Mutating a minibinder against a thioredoxin-like protein

The target is a thioredoxin-like protein from Solirubrobacter pauli.

Target sequence: MRGDGRLVIVYGDYECPFCAVLDQRLAELDVRVCFRHFPVRSSHPRAWPAACAAEAAAEQGAFWPMHDALFADQGRLEDPHLWSRAESLGLDVEAFDAARRSAAVLARVKASFRAGVSCGVVTTPSAFLDGVLHPGRDVLAALGT

Starting binder: DDEDDEEDEDDIEDELLWLKEIVRQYKGKSKSVLKAIIIEKGGSGSKPRVLKKLIKWIEEEQQ

The two are predicted to dock like this:
């Protein structure tokens, strides 16, 4: 979670261009953002590995730096690109590489996906504000933008 | 080689869960419309086993 203010829970994936746009727009607002992974493998084959990279970076306290690095270049989400980001962020690259393939990280991403489905999420981005689900960019209107 | 590979089965279950939620949100559509929507949304990347399970579930729950 980062920021302060009203809580916005975002379900997204790093391969989704609209997720990057929403993420940037929310960063410009006085809101508290909780990002949840929603990688649909059949639609976005690199979204799952990218989510695992973010969680691996989180184990070294670098979730948000990796999150931002992934959204900054959505066309480069192959394994060498994920590894290169970890190196550029100064992470322990061996620990990062092991963690992103670990059962613990895979389970966290899977749990996030399953939680999203159980709450009615079927597309990315989707966002909860005050317990109400807003698909796409609709949460921005609800926030007065 | 093994169709019951645990890794593949977990992926199938997750994709099925997602597709079932899509079906629930399109409540009120005919069976043929639901099947077309599912094939369009999941058929480009969904495994045939997932789609077969989904169609069976739609027929059992929508009756």
């Amino acid at each position: 979670m980062r920021g302060d203010g009203r809580l916005v829970i975002v379900y997204g994936d790093y391969e989704c261009p609209f997720c990057a746009v929403l993420d940037q727009r929310l960063a410009e607002l006085d809101v508290r953002v909780c990002f949840r992974h929603f990688p649909v493998r059949s639609s976005h084959p690199r979204a799952w590995p990218a989510a695992c990279a973010a969680e691996a970076a989180a184990e070294q306290g670098a979730f948000w730096p990796m999150h931002d690095a992934l959204f900054a270049d959505q066309g480069r989400l192959e394994d060498p690109h994920l590894w290169s980001r970890a190196e550029s962020l100064g992470l322990d690259v061996e620990a990062f590489d092991a963690a992103r393939r670990s059962a613990a990280v895979l389970a966290r991403v899977k749990a996030s996906f399953r939680a999203g489905v159980s709450c009615g999420v079927v597309t990315t981005p989707s966002a909860f504000l005050d317990g109400v689900l807003h698909p796409g960019r609709d949460v921005l209107a609800a926030l007065g933008t | 080689d093994d169709e019951d590979d645990e890794e593949d089965e977990d992926d199938i279950e997750d994709e099925l869960l997602w597709l079932k939620e899509i079906v629930r949100q399109y409540k009120g559509k005919s069976k043929s419309v639901l099947k077309a929507i599912i094939i369009e949304k999941g058929g480009s990347g969904s495994k045939p086993r997932v789609l077969k399970k989904l169609i069976k579930w739609i027929e059992e729950e929508q009756q």

All structures here are computed, so every effect on binding is a prediction and not a measurement.

1. In the starting binder, the first parent, Leu17 rests on target Arg114 and Val117, while Gln25 hydrogen-bonds to the backbone of target Gly120 and touches Val122. Is L17W/Q25Y predicted to bind more tightly? Result: No, less tightly, so the parent stays. No reliable bound structure emerges. The aromatic rings may be too bulky here, though either mutation could be responsible.

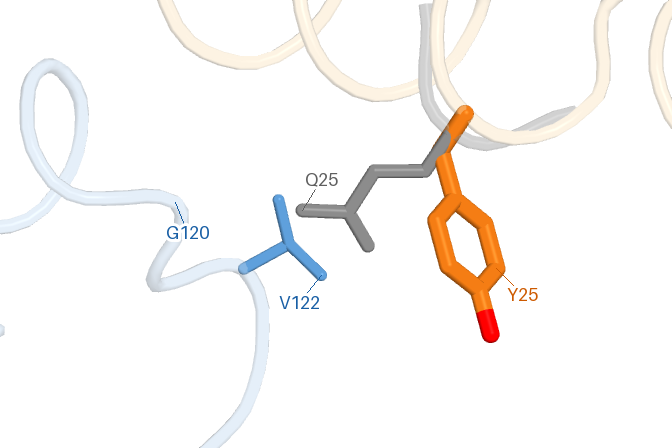
Q25Y overlaid on the parent's pose near target Gly120 and Val122, with the old side chain gray, the new one orange and target residues blue. In every panel, a dashed line is a polar contact in that particular model; the text follows the consensus of the predictions, so the two can differ.

2. Binder Glu7, in a loop, and Gly42, in the second helix, make no lasting target contact. After E7W/G42Q, is the binder expected to attach better? Result: Yes, it attaches better and becomes the parent. Trp7 lies against target Arg41 and Ser42. Binder Gln42 touches target Ser42 and forms a backbone hydrogen bond with Ser43, as binder Gly45 does with Ser42. Covering more of this target loop probably helps.

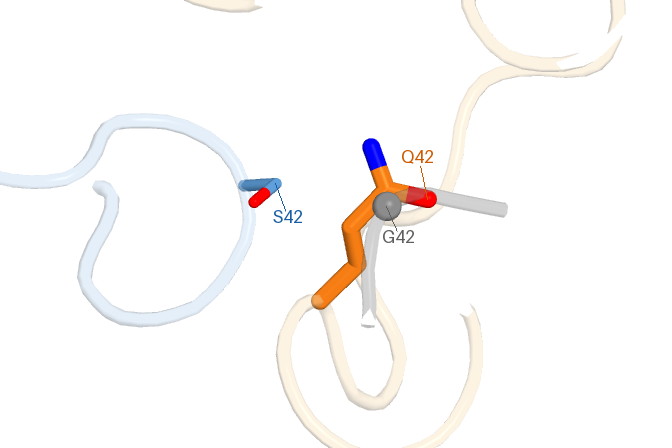
G42Q beside target Ser42.

3. Binder Asp11 forms a salt bridge with target Arg41, and Leu17 touches target Arg114 and Val117. What does D11G/L17F do to predicted binding? Result: It impairs it greatly and is dropped. The binder finds no dependable placement. Glycine removes the charge pair and may loosen the first helix, while phenylalanine may crowd the surface.

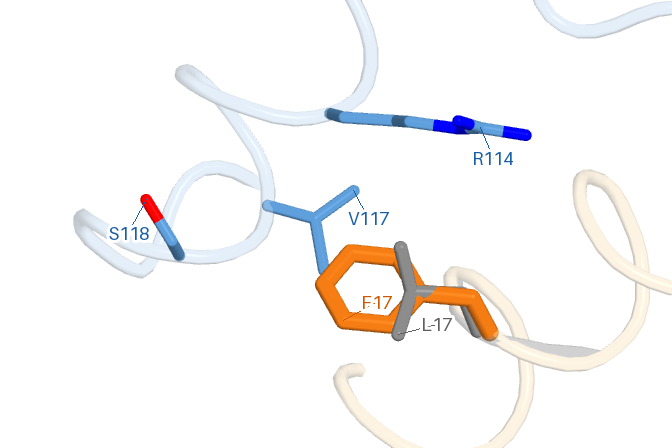
L17F overlaid on the parent's pose near target Arg114, Val117 and Ser118.

4. Binder Asp14 pairs with target Lys110 and Arg114 and touches Phe113. Binder Trp18 contacts target Phe38, Val40, Phe113 and Val122, hydrogen-bonding to the Val122 backbone. The binder's loop residues Asp2 and Tyr26 have no steady partner. Does D2N/D14L/W18R/Y26N affect modelled binding at all? Result: Yes, it strengthens it, giving a new parent. Leu14 nestles against target Trp48, Phe113, Lys110 and Arg114, whose rings and carbon chains plausibly suit a nonpolar neighbor. Arg18 gives up Val40 but keeps tryptophan's other contacts and adds a hydrogen bond to target Ser42. Both asparagines stay off the target, and no mutation can be credited alone.

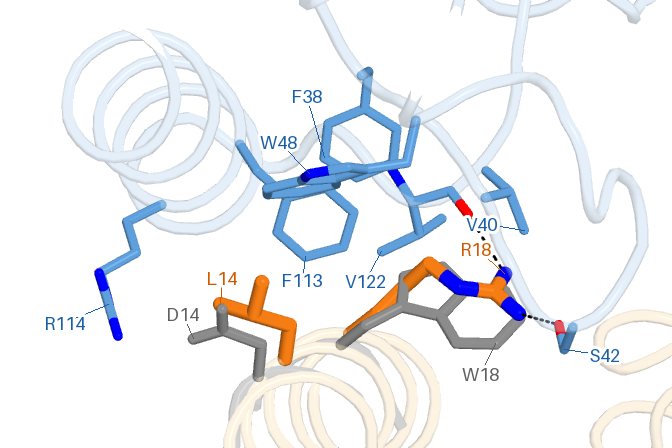
W18R and D14L among target Phe38, Ser42, Trp48, Phe113 and Val122.

5. Binder Trp7 covers target Arg41 and Ser42, Asp10 pairs with target Lys110, and Gln42 bonds through its backbone to target Ser42. Does W7E/D10Y/Q42N gain or lose predicted affinity? Result: It loses a great deal and is discarded. The complex is too uncertain to read, but removing both the indole ring and a salt bridge is a plausible cause.

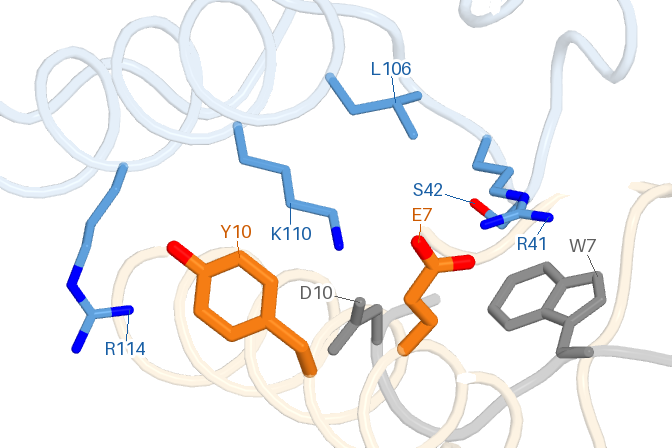
D10Y and W7E near target Arg41, Ser42 and Lys110.

6. Binder Asp10 pairs with target Lys110, and Leu17 sits on target Arg114 and Val117. Should D10Q/L17A bind more tightly than the parent? Result: No, it is predicted to bind less tightly, and the parent stands. Gln10 hydrogen-bonds to Lys110 without the charge attraction, and Ala17 only grazes Val117. Either loss could matter.

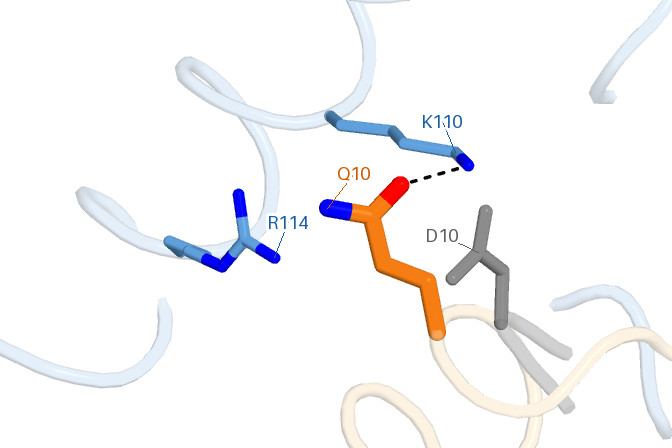
D10Q near target Lys110 and Arg114.

7. Binder Asp10 and Glu13 pair with target Lys110 and Arg114, respectively. Leu17 touches target Arg114 and Val117, and Arg18 reaches target Phe38, Ser42, Phe113 and Val122. Does D10A/E13N/L17A/R18I attach better in the model? Result: No, far less well, so it is dropped. No credible complex forms, perhaps because the salt bridges and arginine's hydrogen bonds disappear together.

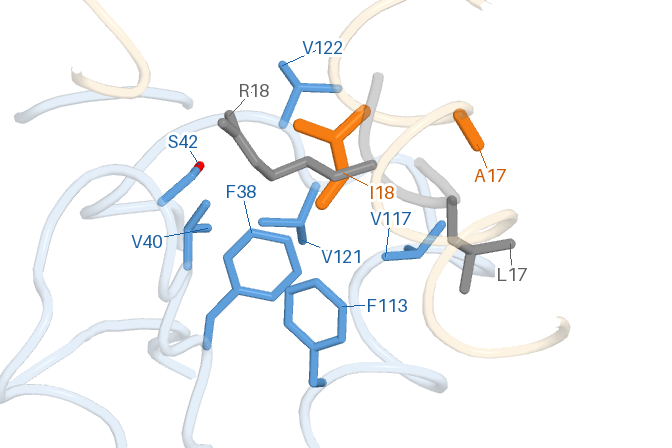
R18I and L17A near target Phe38, Phe113, Val117 and Val122.

8. Binder Glu13 pairs with target Arg114, and Glu21 lies across target Val117, Gly120 and Val122. How does E13Q/E21K affect computed binding? Result: It impairs it, leaving the parent in place. Gln13 loses touch with the target. Lys21 keeps Val122 and hydrogen-bonds to the Val117 backbone, which apparently does not offset the lost salt bridge and packing.

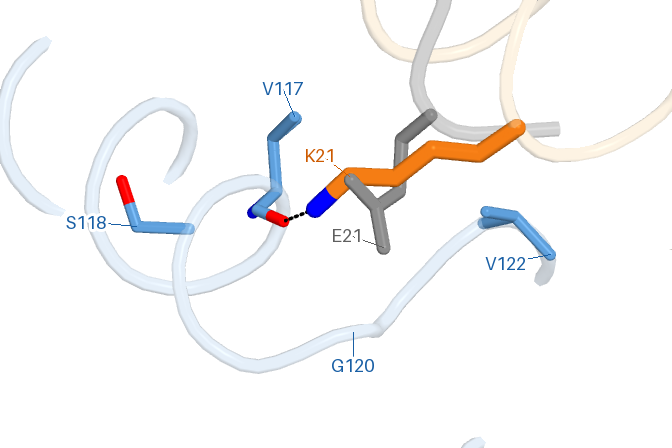
E21K near target Val117, Gly120 and Val122.

9. Binder Asp10 and Asp11 pair with target Lys110 and Arg41, respectively, while Leu14 contacts target Trp48, Lys110, Phe113 and Arg114. Does D10N/D11L/L14M change predicted binding? Result: Yes, it weakens it sharply and is not kept. Asn10 and Leu11 still meet their partners but cannot form salt bridges, and Met14 misses Trp48 and Arg114. These losses seem to outweigh a new bridge from binder Glu13 to Lys110.

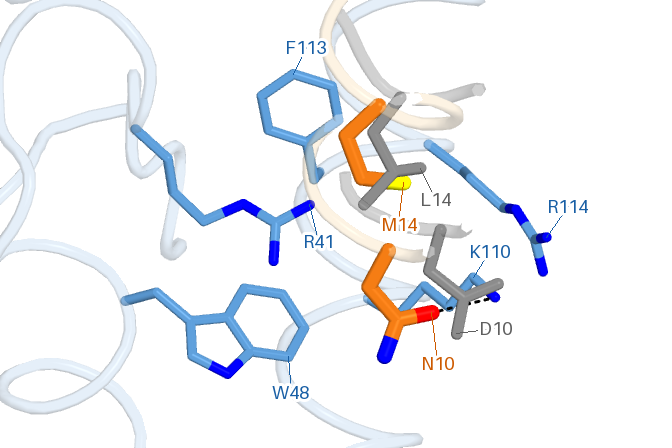
L14M and D10N near target Trp48, Lys110, Phe113 and Arg114.

10. Binder Leu17 touches target Arg114 and Val117, whereas Lys27, in a loop, has no regular partner. Is L17E/K27P expected to gain or lose affinity? Result: It gains affinity and becomes the parent. Glu17 trades the Val117 contact for a salt bridge with Arg114, which likely suits this positive patch. Pro27 stays off the target but may stiffen its loop. Binder Lys47 takes over from Gln42 and Gly45 in hydrogen-bonding to target Ser42.

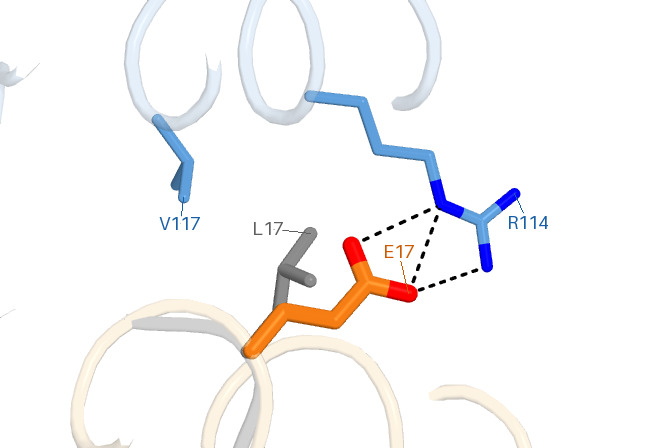
L17E beside target Arg114 and Val117.

11. Binder Ile22 leans on target Val122, and Pro48, in the binder's third helix, makes no steady contact. Is I22V/P48R predicted to bind more tightly? Result: No, less tightly, so neither is kept. Val22 still touches Val122, and binder Arg48 finds no partner. Although binder Arg18 gains target Val40, Glu13 loses its bridge to target Arg114 and Leu14 and Glu17 lose some packing. Replacing the proline may shift the binder indirectly.

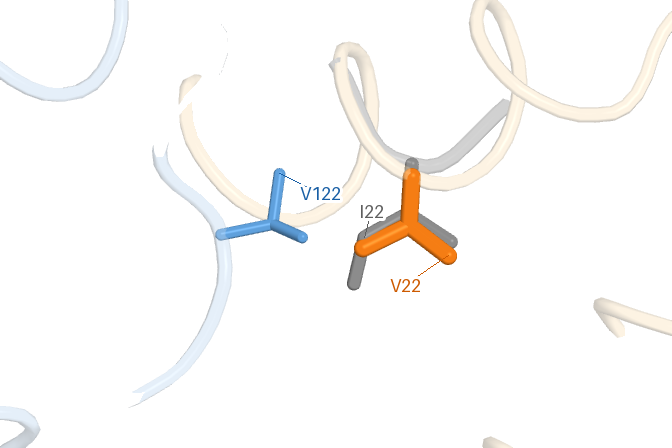
I22V beside target Val122.

12. Binder Trp7 rests on target Arg41 and Ser42, and Glu17 pairs with target Arg114. After W7E/E17I, should the binder attach better? Result: No, the prediction is far poorer, and the parent stays. Glu7 only brushes Arg41, and binder Lys47 lets go of target Ser42. Ile17 touches Arg114 and Val117 without a salt bridge. Since leucine did the same in earlier parents, losing tryptophan may be the larger cost.

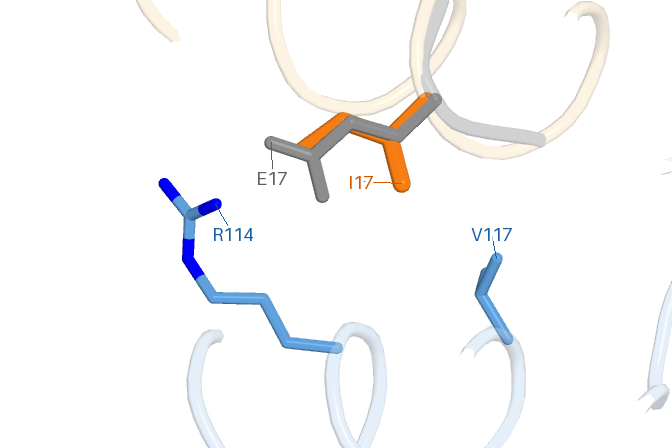
E17I beside target Arg114 and Val117.

13. Binder Glu13 and Glu17 both pair with target Arg114, while Glu21 spans target Val117, Gly120 and Val122. What is the modelled effect of E13D/E17Q/E21I on binding? Result: It impairs it and is set aside. The shorter Asp13 loses contact, Gln17 just skims Val117, and Ile21 keeps only Val122. Binder Asp8, Asp10 and Asp11 form new salt bridges, but Leu14 leaves target Trp48, and Arg18 and Gln25 each lose a hydrogen bond, suggesting that the helix slips.

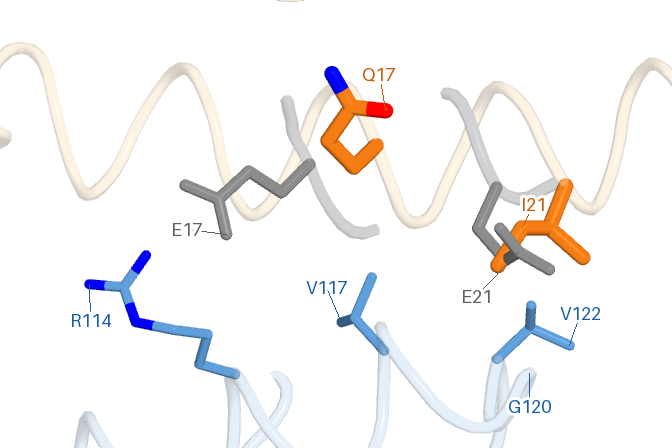
E21I and E17Q near target Arg114, Val117, Gly120 and Val122.

14. Binder Glu15 and Arg18 hydrogen-bond to target Ser42, with Arg18 also reaching Phe38, Phe113 and Val122. Binder Gln25 bonds to target Gly120, and Gln42 grazes target Ser42 and Ser43. Does E15Q/R18N/Q25E/Q42R alter expected binding? Result: Yes, it weakens it severely and is dropped. No trustworthy arrangement is found. Asparagine is probably too short to stand in for Arg18, though the other mutations may contribute.

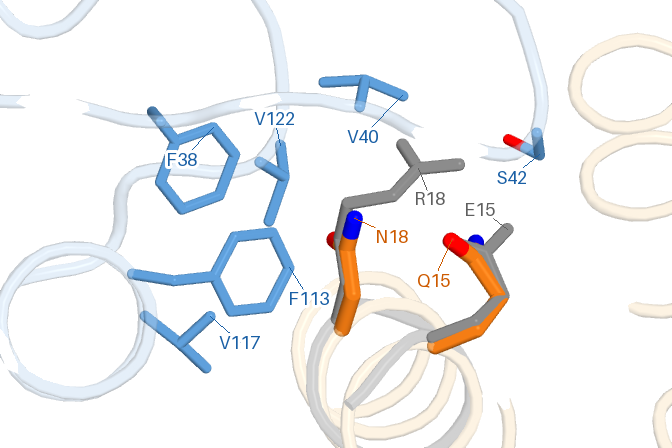
R18N and E15Q overlaid on the parent's pose near target Phe38, Ser42, Phe113 and Val122.

15. Binder Trp7 covers target Arg41 and Ser42, and Glu21 touches target Val117, Gly120 and Val122. Binder Ile38 and Lys52 have no lasting contact. Does W7Y/E21I/I38V/K52R gain or lose computed affinity? Result: It loses affinity, so the parent remains. Tyr7 keeps only Arg41, Ile21 loses Val117, and binder Val38 and Arg52 stay clear. As in step 13, the salt bridges rearrange and binder Leu14 leaves target Trp48, hinting that the shared E21I displaces the helix.

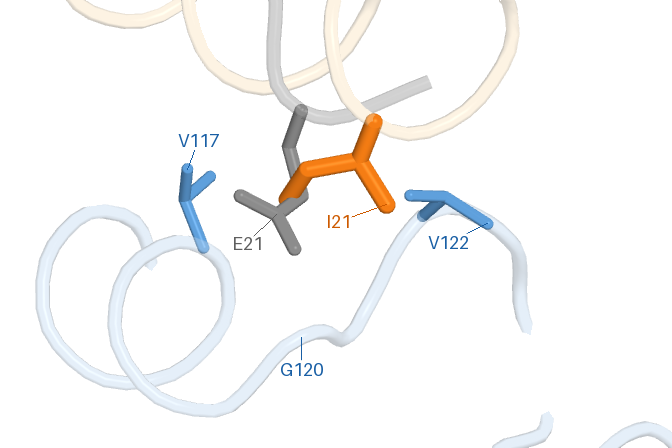
E21I near target Val117, Gly120 and Val122.

16. Binder Ile22 touches target Val122, while Glu3 in the opening loop and Trp57 in the third helix lack steady partners. Is E3N/I22V/W57Y predicted to bind more tightly? Result: Yes, more tightly, and it becomes the parent. Val22 keeps the same contact, and Asn3 and Tyr57 make none. Neighboring binder Asn2, however, now hydrogen-bonds to target Arg41 and Ser42, which may explain the gain. I22V also appears in step 11, so it does not ensure improvement.

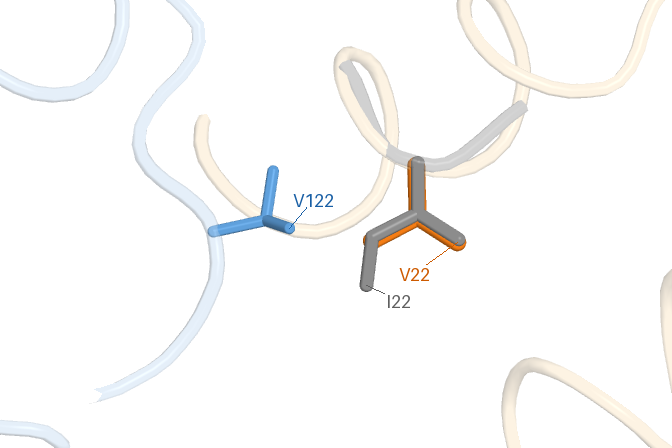
I22V against target Val122.

17. Binder Arg18 contacts target Phe38, Ser42, Phe113 and Val122, and Glu21 spans target Val117, Gly120 and Val122. Binder Gln42 bonds to target Ser42, and Gly43 skims target Ser42 and Ser43. Does R18W/E21W/Q42N/G43H attach better in the model? Result: No, much less well, and it is discarded. Its placement is unresolved. Trp18 fits in the starting binder, so crowding from the added Trp21 or His43 is a possible cause.

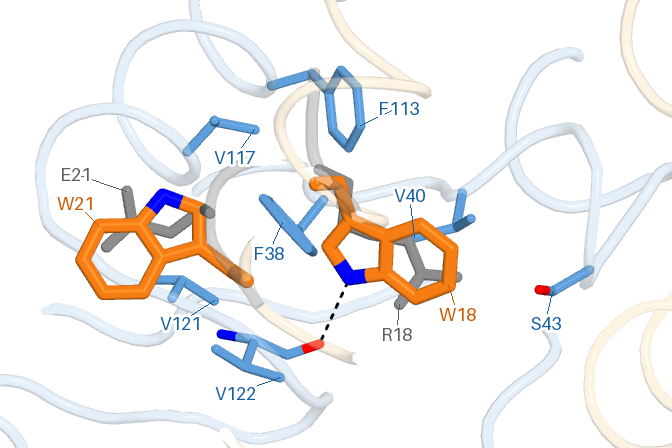
R18W and E21W near target Phe38, Phe113, Val117 and Val122.

18. Binder Glu40 and Lys52, in the second and third helices, do not steadily touch the target. What does E40Q/K52R do to predicted binding? Result: It has essentially no effect, and the parent is kept. Neither replacement engages the target, which probably explains the tolerance.

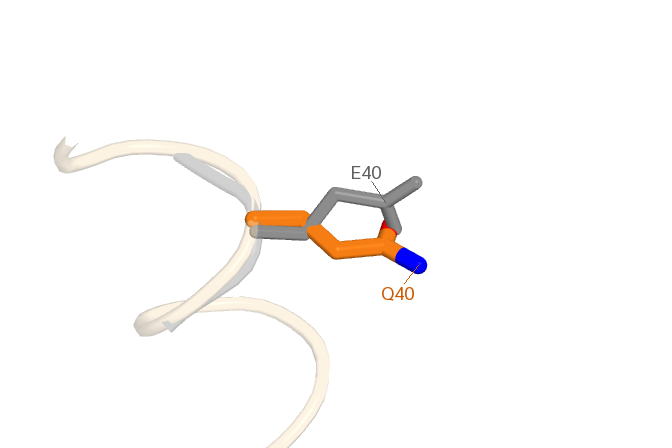
E40Q, with no target residue near enough to draw.

19. Binder Glu6, in the opening loop, and Ser32 and Val33, in the second helix, have no lasting target partners. Does E6D/S32E/V33E do anything to modelled binding? Result: Not really, it is neutral, and the parent stays. The new residues make no steady contact either, so negative charge seems of little use without a partner.

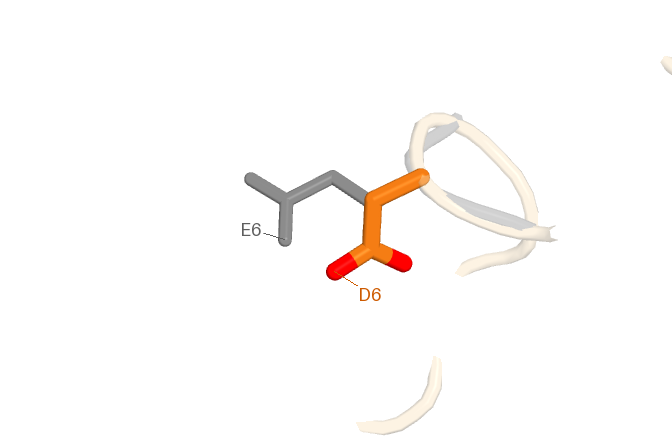
E6D, with no target residue within drawing range.

The best design comes from step 16 and carries the mutations of steps 2, 4, 10 and 16. It has a confidently modelled interface and is predicted to bind far better than the start.

Final binder: DNNDDEWDEDDIELELERLKEVVRQNPGKSKSVLKAIIIEKQGSGSKPRVLKKLIKYIEEEQQ

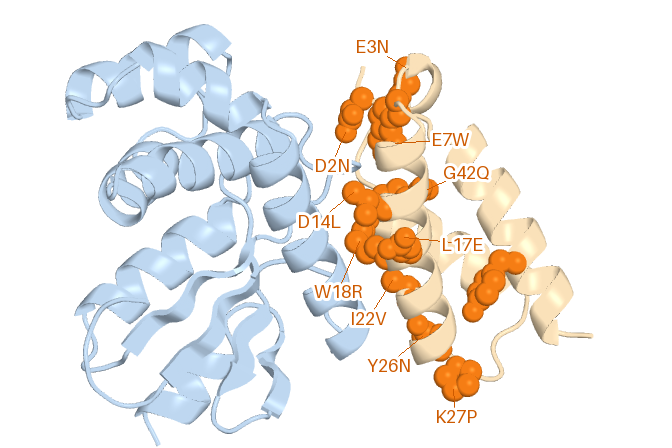
The final complex, with the target pale blue, the binder pale orange and side chains that differ from the start as orange spheres.

The predictions favor a first helix that combines acidic residues with a nonpolar core. Binder Asp10 pairs with target Lys110, Asp11 with target Arg41, and Glu13 and Glu17 with target Arg114. Among them, position 14 suits leucine, facing target Trp48 and Phe113. Position 18 suits a long hydrogen-bond donor such as arginine, reaching target Phe38, Phe113 and Val122. Binder Glu21, Val22 and Gln25 cover the target's Val117 to Val122 stretch, while the target loop at Arg41 and Ser42 favors the large ring of binder Trp7 and hydrogen bonds from Asn2, Glu15 and Lys47.

The models argue against neutralizing the paired acids, shrinking binder positions 7 or 18, putting aromatic rings at 17, or replacing Glu21. Because every step combines mutations, these single-position preferences remain inferences.